# Antibody mutations at the surface of a GPW/gp25 family protein

The target is a GPW/gp25 family protein from Campylobacterales.

Target sequence: MTLAARIIRILTTKLGERVGMPTYGSELYKLRDRALTPETRLLFTKYCKEAIERWEDVSVSSAKIKSFDAKSGKFSFLITLDDGETIEGAA

Starting antibody Fv, with heavy chain (HC) and light chain (LC) each numbered sequentially: VH: EVQLLQSGAELVRPGALVKLSCKASGFTTTKIEIHWVKQRPEQGLEWFGWINLGKGPSIYDPKFQGKASITADTSSNTAYLQLSSLTSEDTAVYYCAGGTPVSDDEDYWGQGTSVTVSS VL: DVLMTQTPLSLPVSLGDQASISCRSSQSLRVSESLNFLEWYLQKPGQSPKLLIYKASNRGSGVPDRFSGSGSGTDFTLKISRVEAEDLGVYYCFQELQDPLTFGGGTKLEIK

Here is the predicted structure of the unmutated complex.
């Protein structure tokens, strides 16, 4: 499984959702239905960084919301790692 | 050199239990995701579970619950696959595979462990 | 579960021919505009599988330029522009979008 796929799986899994892995996943679900304020954007970055760095041996330099897709209710986002690698996705 | 080294072939009887190992060697991190793949004779590949070596308890496909148990020993960077209540359906080669720790363009597969269940 | 359907099951070719293998998923594997969680593997006789293509179209490390992947959503294709003897074996597509992760049934590339 590619690093990009593992990162997306972490971000799209709710904390506690996987039996036996209480720290696997992210808190991004807590931002659903919130306005895209500066606070919400900072929390998005924090939750992505915490979730990814807990389970992968990488450092996240930025995690930004690109847009909100009203049809899916998902954030479109860009994750940038310290080595410059980028991952686009939706969660 | 980064590699996954699997334990040797097993010849076992129906109803027995077998524990297979997959040792991660040459990795610079303990955050290694190990997947298990089954291949029956002359048949395709079937994924059935994964574990993170550095982070604790196993996760597997619900259809293999009760048949397979995936565990790890962080101190030795070794994943284990335990198969119970063996039948002829469990005769297969079992591979462990890891994704690339820092890039998407490489994968690592063990050499496979042959398990033969015969009466 | 995501069902992965490969065609053909067997593909006899002459050396130097172009080969084309199709993979269709029961659900979209598209995560974003350009990101599809689809891989291609080659398993040569008596060997472990080896990565050929990741993210639908990117060649793995050391994979020759004659291999190319294309497609998006539910329809994907692996092409070999000039088949060589070392390309013989069974080709698998693989989805990494959701558990259980699933392989296609395989396509055996063989000399006719």
């Amino acid at each position: 499984m590619t690093l990009a796929a593992r990162i997306i799986r972490i971000l799209t899994t709710k904390l506690g959702e996987r039996v036996g892995m209480p720290t696997y996943g992210s808190e991004l679900y807590k931002l659903r239905d919130r306005a895209l304020t500066p606070e919400t954007r900072l929390l998005f970055t924090k939750y992505c960084k915490e979730a990814i760095e807990r389970w992968e041996d990488v450092s996240v330099s930025s995690a930004k919301i690109k847009s909100f897709d009203a049809k899916s209710g998902k954030f479109s986002f860009l994750i940038t790692l310290d080595d410059g690698e980028t991952i686009e996705g939706a969660a | 050199e980064v590699q996954l080294l699997q334990s040797g072939a097993e010849l076992v009887r129906p109803g027995a239990l077998v524990k297979l190992s997959c040792k991660a060697s040459g990795f610079t991190t303990t955050k290694i995701e190990i997947h298990w793949v089954k291949q029956r004779p002359e048949q395709g590949l079937e994924w059935f579970g994964w574990i993170n070596l550095g982070k604790g308890p196993s996760i597997y496909d619900p259809k293999f619950q009760g048949k397979a148990s995936i565990t790890a020993d962080t101190s030795s960077n070794t994943a284990y696959l335990q198969l119970s209540s063996l039948t002829s359906e469990d005769t297969a080669v079992y591979y462990c595979a890891g994704g690339t720790p820092v890039s998407d363009d490489e994968d690592y597969w063990g050499q496979g462990t042959s398990v033969t269940v015969s009466s | 579960d995501v069902l992965m359907t490969q065609t053909p099951l067997s593909l006899p070719v002459s050396l130097g021919d172009q080969a084309s293998i199709s993979c269709r998923s029961s659900q979209s594997l598209r995560v974003s505009e350009s990101l599809n969680f689809l891989e291609w593997y080659l398993q040569k006789p008596g060997q472990s599988p080896k990565l050929l293509i990741y993210k639908a179209s990117n060649r793995g490390s050391g994979v020759p330029d004659r291999f190319s992947g294309s497609g998006s959503g539910t329809d994907f294709t692996l092409k070999i522009s000039r088949v060589e003897a070392e390309d013989l074996g069974v080709y698998y597509c693989f989805q990494e979008l959701q558990d259980p992760l699933t392989f296609g049934g395989g396509t055996k590339l063989e000399i006719k």

All structures and effects on binding here are a model's predictions, presumably reasonable but never measured.

## The edges of the interface

Q: HC Thr29 hydrogen-bonds to target Asp57, and HC Trp50 rests against target Arg9, Met21 and Tyr24. Will arginine in place of Thr29 and glutamate in place of Trp50 let the binder engage more strongly?

A: No, far less strongly than the starting design, the model predicts, and it finds no reliable pose. Losing the broad tryptophan ring is a plausible cause, though arginine may contribute.

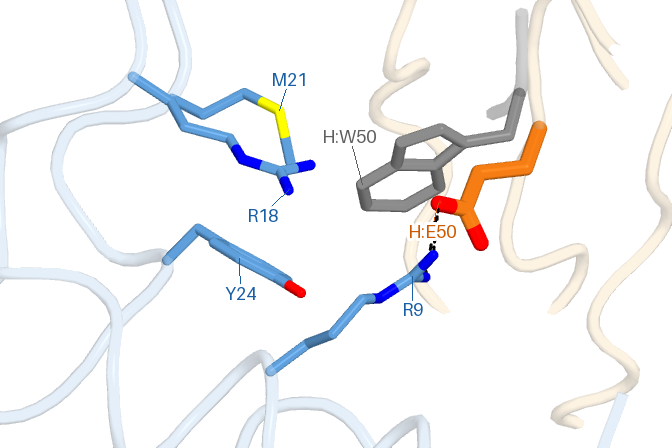
Glutamate in place of HC Trp50 near target Arg9, Met21 and Tyr24, with the old side chain gray, the new orange and target residues blue. The close-ups each come from a single predicted structure, whose polar contacts are dashed; the text counts only contacts that most of the models share.

Q: HC Asp104 touches target Thr2 and hydrogen-bonds to the Leu3 and Ala4 backbone, while LC Ser32 grazes target Glu88 and Gly89. Do glutamate in place of Asp104 and arginine in place of Ser32 leave affinity intact?

A: No, predicted affinity drops sharply, and the placement is uncertain. Aspartate's short reach may suit the backbone at the start of the target helix, or arginine may be too bulky.

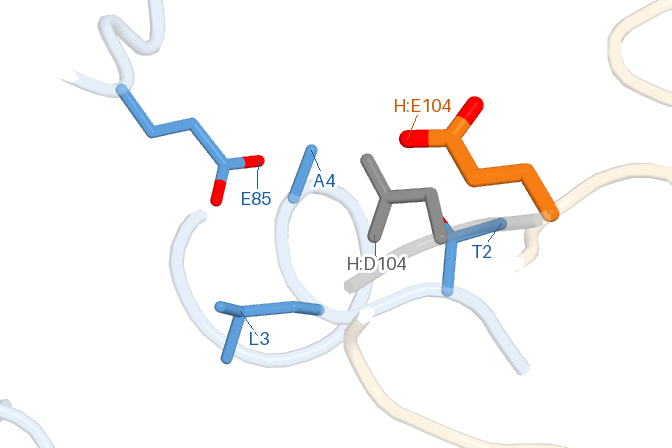
Glutamate in place of HC Asp104, with target Thr2, Leu3, Ala4 and Glu85.

Q: HC Ile59 lies against target Met21, and LC Leu35 brushes target Glu88. With serine in place of Ile59 and tryptophan in place of Leu35, does the candidate retain, exceed or fall short of the binding of the incumbent, the best design so far?

A: It falls far short in the prediction, with no dependable structure. Serine offers methionine little hydrophobic surface, and tryptophan may crowd the interface edge.

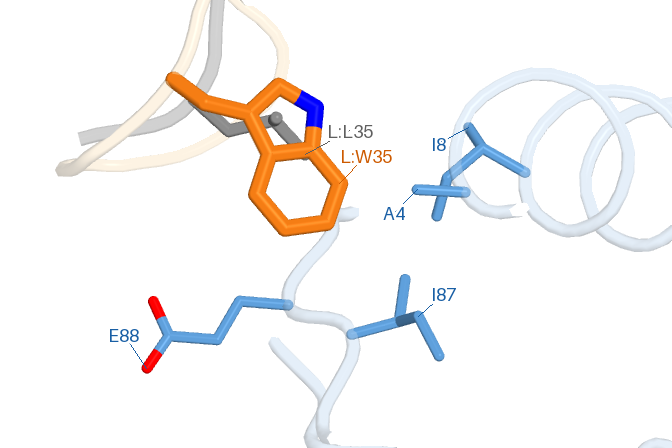
Tryptophan in place of LC Leu35, with target Ala4, Ile8, Ile87 and Glu88.

## Around target Arg6

Q: HC Glu33 touches target Arg6 and forms a salt bridge with Arg9, near the like-charged Glu56. The HC Thr100 backbone hydrogen-bonds to Arg6. What's the verdict on aspartate in place of Glu33 and methionine in place of Thr100?

A: Unfavorable: weaker predicted binding, without a trustworthy pose. Aspartate keeps the charge but may not reach Arg9, and methionine could disturb its loop.

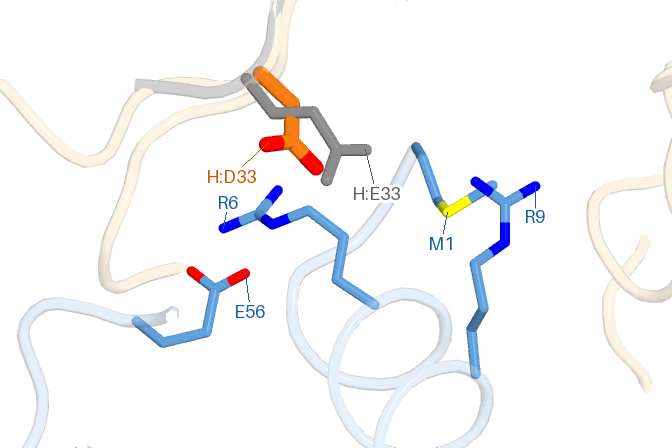
Aspartate in place of HC Glu33, with target Met1, Arg6, Arg9 and Glu56.

Q: HC Gly99, in CDR-H3, has no steady contact with the target. Will threonine in its place let the binder engage more strongly?

A: Yes, more strongly in the model, and this candidate becomes the incumbent. Thr99 nestles against target Met1 and Arg6, probably filling space that glycine leaves empty. HC Pro101 now meets target Asp57 and LC Lys55 meets target Thr2, although HC Lys55 loses its hydrogen bond to the target Arg54 backbone.

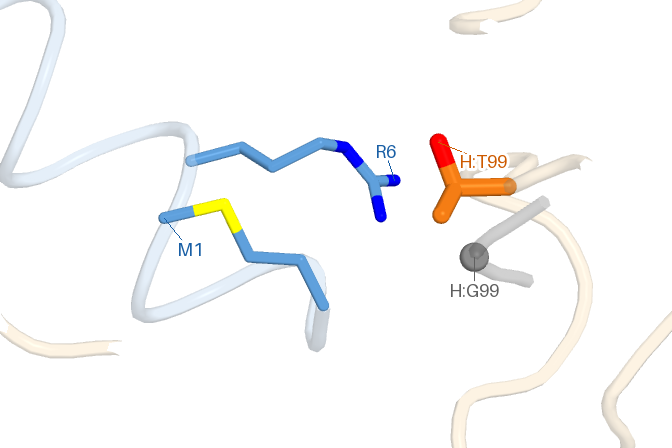
Threonine in place of HC Gly99, with target Met1 and Arg6.

## The light chain side

Q: LC Val31 skims target Ile8, Glu88 and Gly89, and LC Asp99 forms a salt bridge with target Arg18. Do isoleucine in place of Val31 and histidine in place of Asp99 leave affinity intact?

A: No, predicted affinity falls steeply, and the model cannot settle on a pose. Removing the negative charge beside Arg18 is the likelier cause, but it is not tested alone.

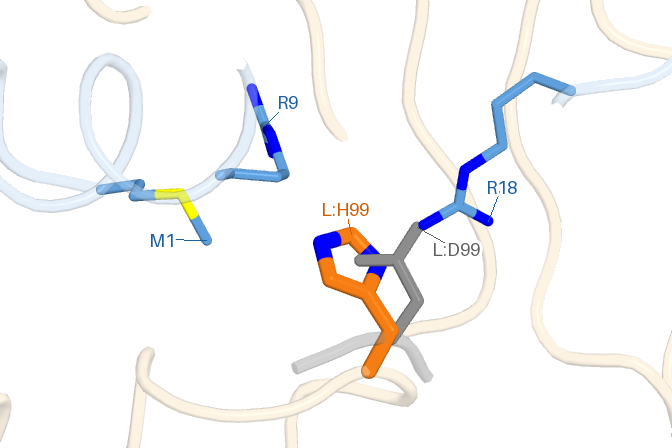
Histidine in place of LC Asp99, with target Met1, Arg9 and Arg18.

Q: LC Phe37 covers Ala4, Ala5 and Ile8 on the target helix, and LC Asp99 pairs with target Arg18. With leucine in place of Phe37 and glutamate in place of Asp99, does the candidate retain, exceed or fall short of the incumbent's binding?

A: It is predicted to exceed it, so both mutations carry forward. Leu37 touches only Ala5, and Glu99 keeps the salt bridge. HC His35, HC Pro57 and LC Val31 gain contact with target Met1, Met21 and Ile8, respectively. A smaller side chain may let the helix settle closer, or a longer acid may reach more comfortably.

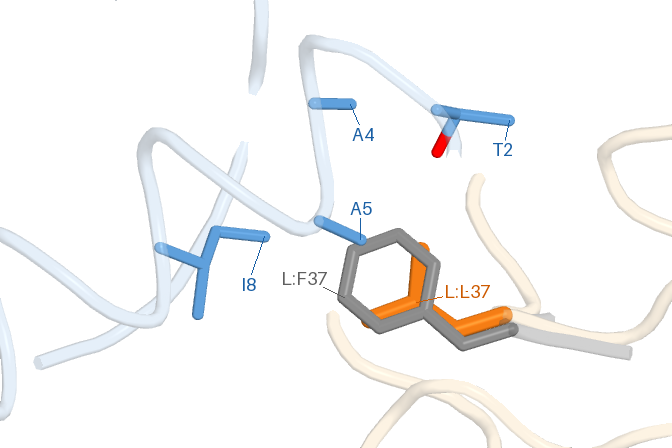
Leucine in place of LC Phe37, with target Thr2, Ala4, Ala5 and Ile8.

Q: LC Leu37 sits against target Ala5. What's the verdict on tyrosine in its place?

A: Unfavorable: much weaker predicted binding, with no credible pose. Since phenylalanine fits here in earlier designs, the ring alone is an unlikely explanation. The added hydroxyl may lack room or a partner against this nonpolar helix face.

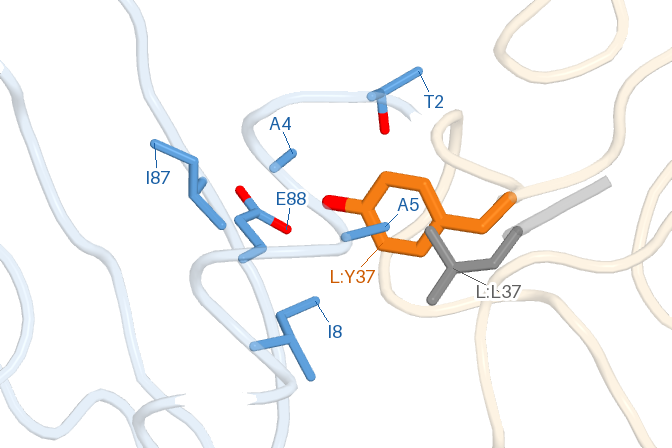
Tyrosine in place of LC Leu37, with target Ala4, Ala5 and Ile8.

## CDR-H1 and the light chain rim

Q: HC Thr29 touches target Asp57, and HC Glu33 contacts target Arg6 and pairs with Arg9. Will serine in place of each let the binder engage more strongly?

A: No, less strongly in the model. Ser29 hydrogen-bonds to Asp57, but Ser33 makes no steady contact, and HC Trp50 trades Arg9 for target Trp55. The weakened hold on Arg9 probably outweighs gains such as a salt bridge between HC Lys31 and Asp57.

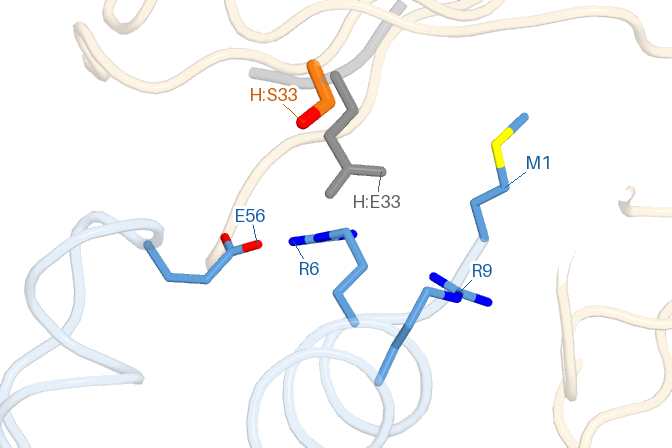
Serine in place of HC Glu33, with target Met1, Arg6, Arg9 and Glu56.

Q: HC Lys31 hydrogen-bonds to the target Glu53 backbone and lies along Glu56 and Asp57. LC Lys55 lightly contacts target Thr2, Ala4 and Glu85. Do serine in place of HC Lys31 and aspartate in place of LC Lys55 leave affinity intact?

A: No, predicted affinity drops heavily, and the pose is unresolved. Both mutations remove positive charge near acidic target residues, so either could be responsible.

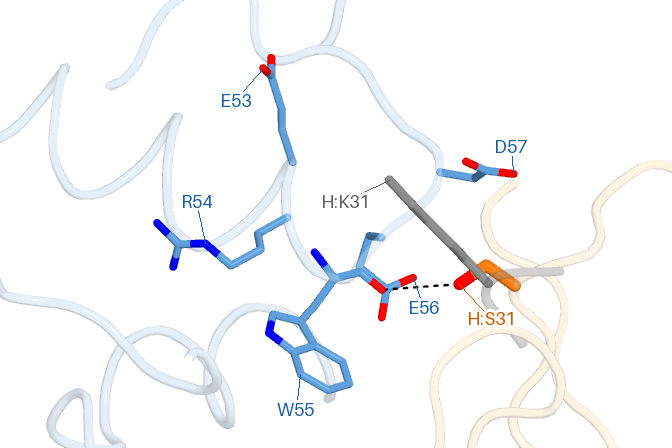
Serine in place of HC Lys31, with target Glu53, Glu56 and Asp57.

Q: HC Glu33 pairs with target Arg9, and HC Lys55 leans on target Trp55. With tyrosine in place of Glu33 and arginine in place of Lys55, does the candidate retain, exceed or fall short of the incumbent's binding?

A: It falls short in the prediction. Tyr33 touches target Arg6 and hydrogen-bonds to Glu56, while Arg55 keeps Trp55 and bonds to the target Arg54 backbone. These and other new contacts apparently cannot make up for Arg9 losing its salt bridge and its contact with HC Trp50.

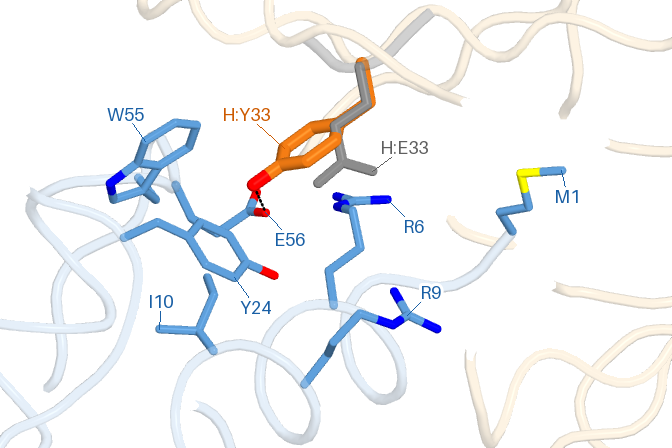
Tyrosine in place of HC Glu33, with target Arg6, Arg9 and Glu56.

Q: LC Ser32 touches target Glu88 and hydrogen-bonds to its backbone. What's the verdict on glycine in its place?

A: Indifferent: no real change in predicted binding, so the incumbent stays. Gly32 only grazes Glu88, while LC Val31 reaches target Ala90 and LC Glu33 pairs with target Lys66. The lost bond may matter little, or these gains may offset it.

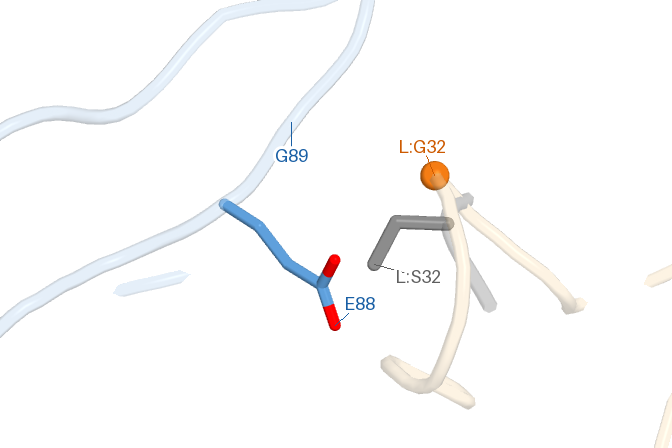
Glycine in place of LC Ser32, with target Glu88 and Gly89.

## Around target Met21 and Trp55

Q: HC Pro57 rests on target Gly20 and Met21, and HC Glu33 pairs with target Arg9. Will lysine in place of Pro57 and serine in place of Glu33 let the binder engage more strongly?

A: No, far less strongly by prediction, with no convincing pose. Ser33 also appears in an earlier, milder loss, so a charge beside hydrophobic Met21 may add to the damage.

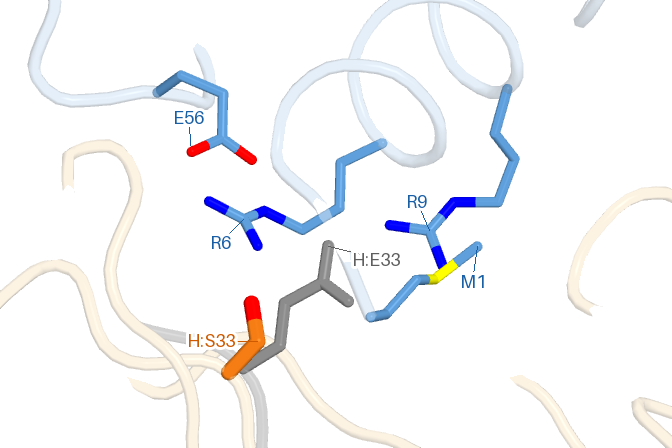
Serine in place of HC Glu33, overlaid on the incumbent's pose, with target Arg6, Arg9 and Glu56.

Q: HC Pro57 contacts target Gly20 and Met21, while HC Pro101 has no steady contact in the incumbent. Do methionine in place of Pro57 and serine in place of Pro101 leave affinity intact?

A: No, predicted affinity actually increases, and both mutations join the incumbent. Met57 spans target Met21 and Trp55, and Ser101 hydrogen-bonds to target Glu56 and the Asp57 backbone. A flexible nonpolar side chain and a small hydrogen-bond donor each seem suited to their surroundings, but their shares cannot be separated.

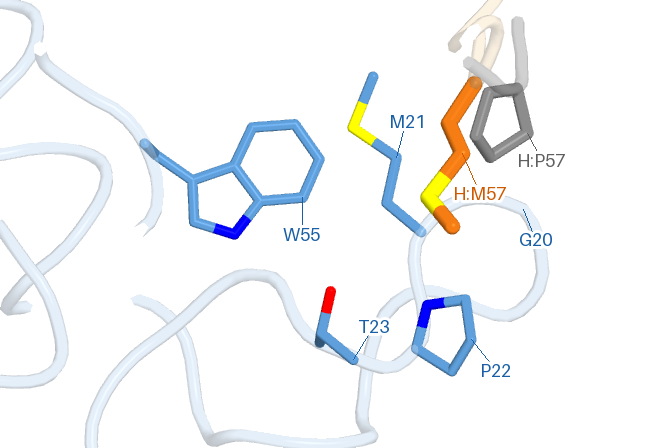
Methionine in place of HC Pro57, with target Gly20, Met21 and Trp55.

Q: HC Lys55 contacts target Trp55, and LC Glu99 now forms salt bridges with target Arg9 and Arg18. With phenylalanine in place of HC Lys55 and alanine in place of LC Glu99, does the candidate retain, exceed or fall short of the incumbent's binding?

A: It is predicted to fall far short. Phe55 keeps the Trp55 contact, but Ala99 holds neither arginine. HC Trp50 also lets go of target Met21, and HC Thr29 of target Asp57. As with histidine at LC position 99, the missing charge is the likely culprit.

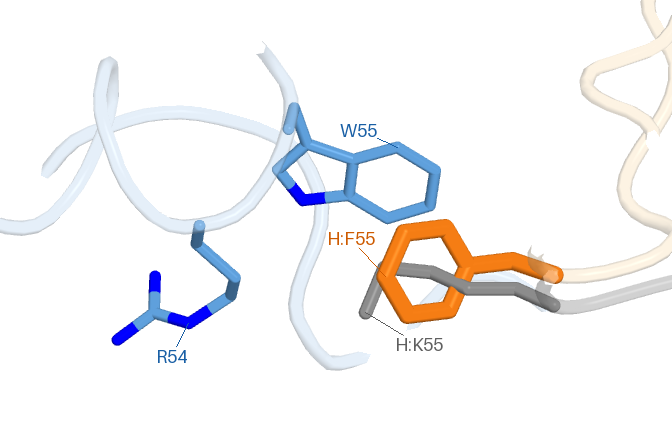
Phenylalanine in place of HC Lys55, with target Arg54 and Trp55.

## What the target wants

The best design carries HC Met57, Thr99 and Ser101 with LC Leu37 and Glu99. It is predicted to bind far better than the start, with moderate confidence in the modelled interface.

Final sequence: VH: EVQLLQSGAELVRPGALVKLSCKASGFTTTKIEIHWVKQRPEQGLEWFGWINLGKGMSIYDPKFQGKASITADTSSNTAYLQLSSLTSEDTAVYYCAGTTSVSDDEDYWGQGTSVTVSS VL: DVLMTQTPLSLPVSLGDQASISCRSSQSLRVSESLNLLEWYLQKPGQSPKLLIYKASNRGSGVPDRFSGSGSGTDFTLKISRVEAEDLGVYYCFQELQEPLTFGGGTKLEIK

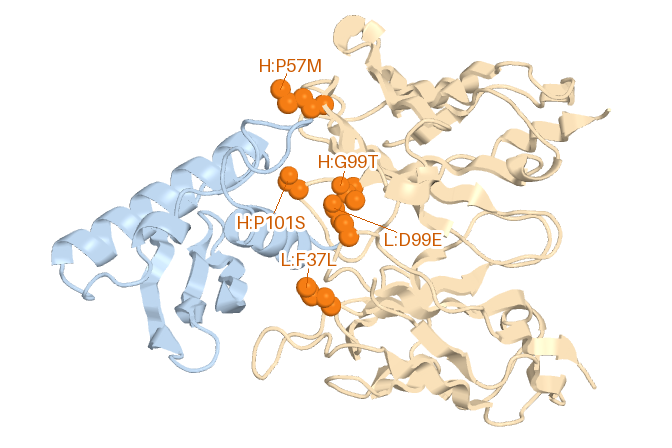
The final complex, target pale blue and binder pale orange, with side chains that differ from the start as orange spheres.

The predictions favor acids facing target Arg9 and Arg18, supplied by glutamate at HC 33 and LC 99. They favor nonpolar side chains around target Met21, namely HC Trp50, Met57 and Ile59, with Met57 also reaching target Trp55. Target Glu56 and Asp57 suit hydrogen-bond donors and positive charge, as in HC Thr29, Ser101 and Lys31.

At the target's N-terminus and first helix, the favored side chains are modest in size: HC Thr99, HC Asp104 and LC Leu37. LC Glu96 also hydrogen-bonds to target Thr2, though it is never varied.

The predictions argue against tyrosine at LC 37, removing the acids that face the arginines, and making the contacts with Met21 small or charged. Only the results for HC Thr99, LC Tyr37 and the neutral LC Gly32 come from single mutations, so the other preferences are less certain.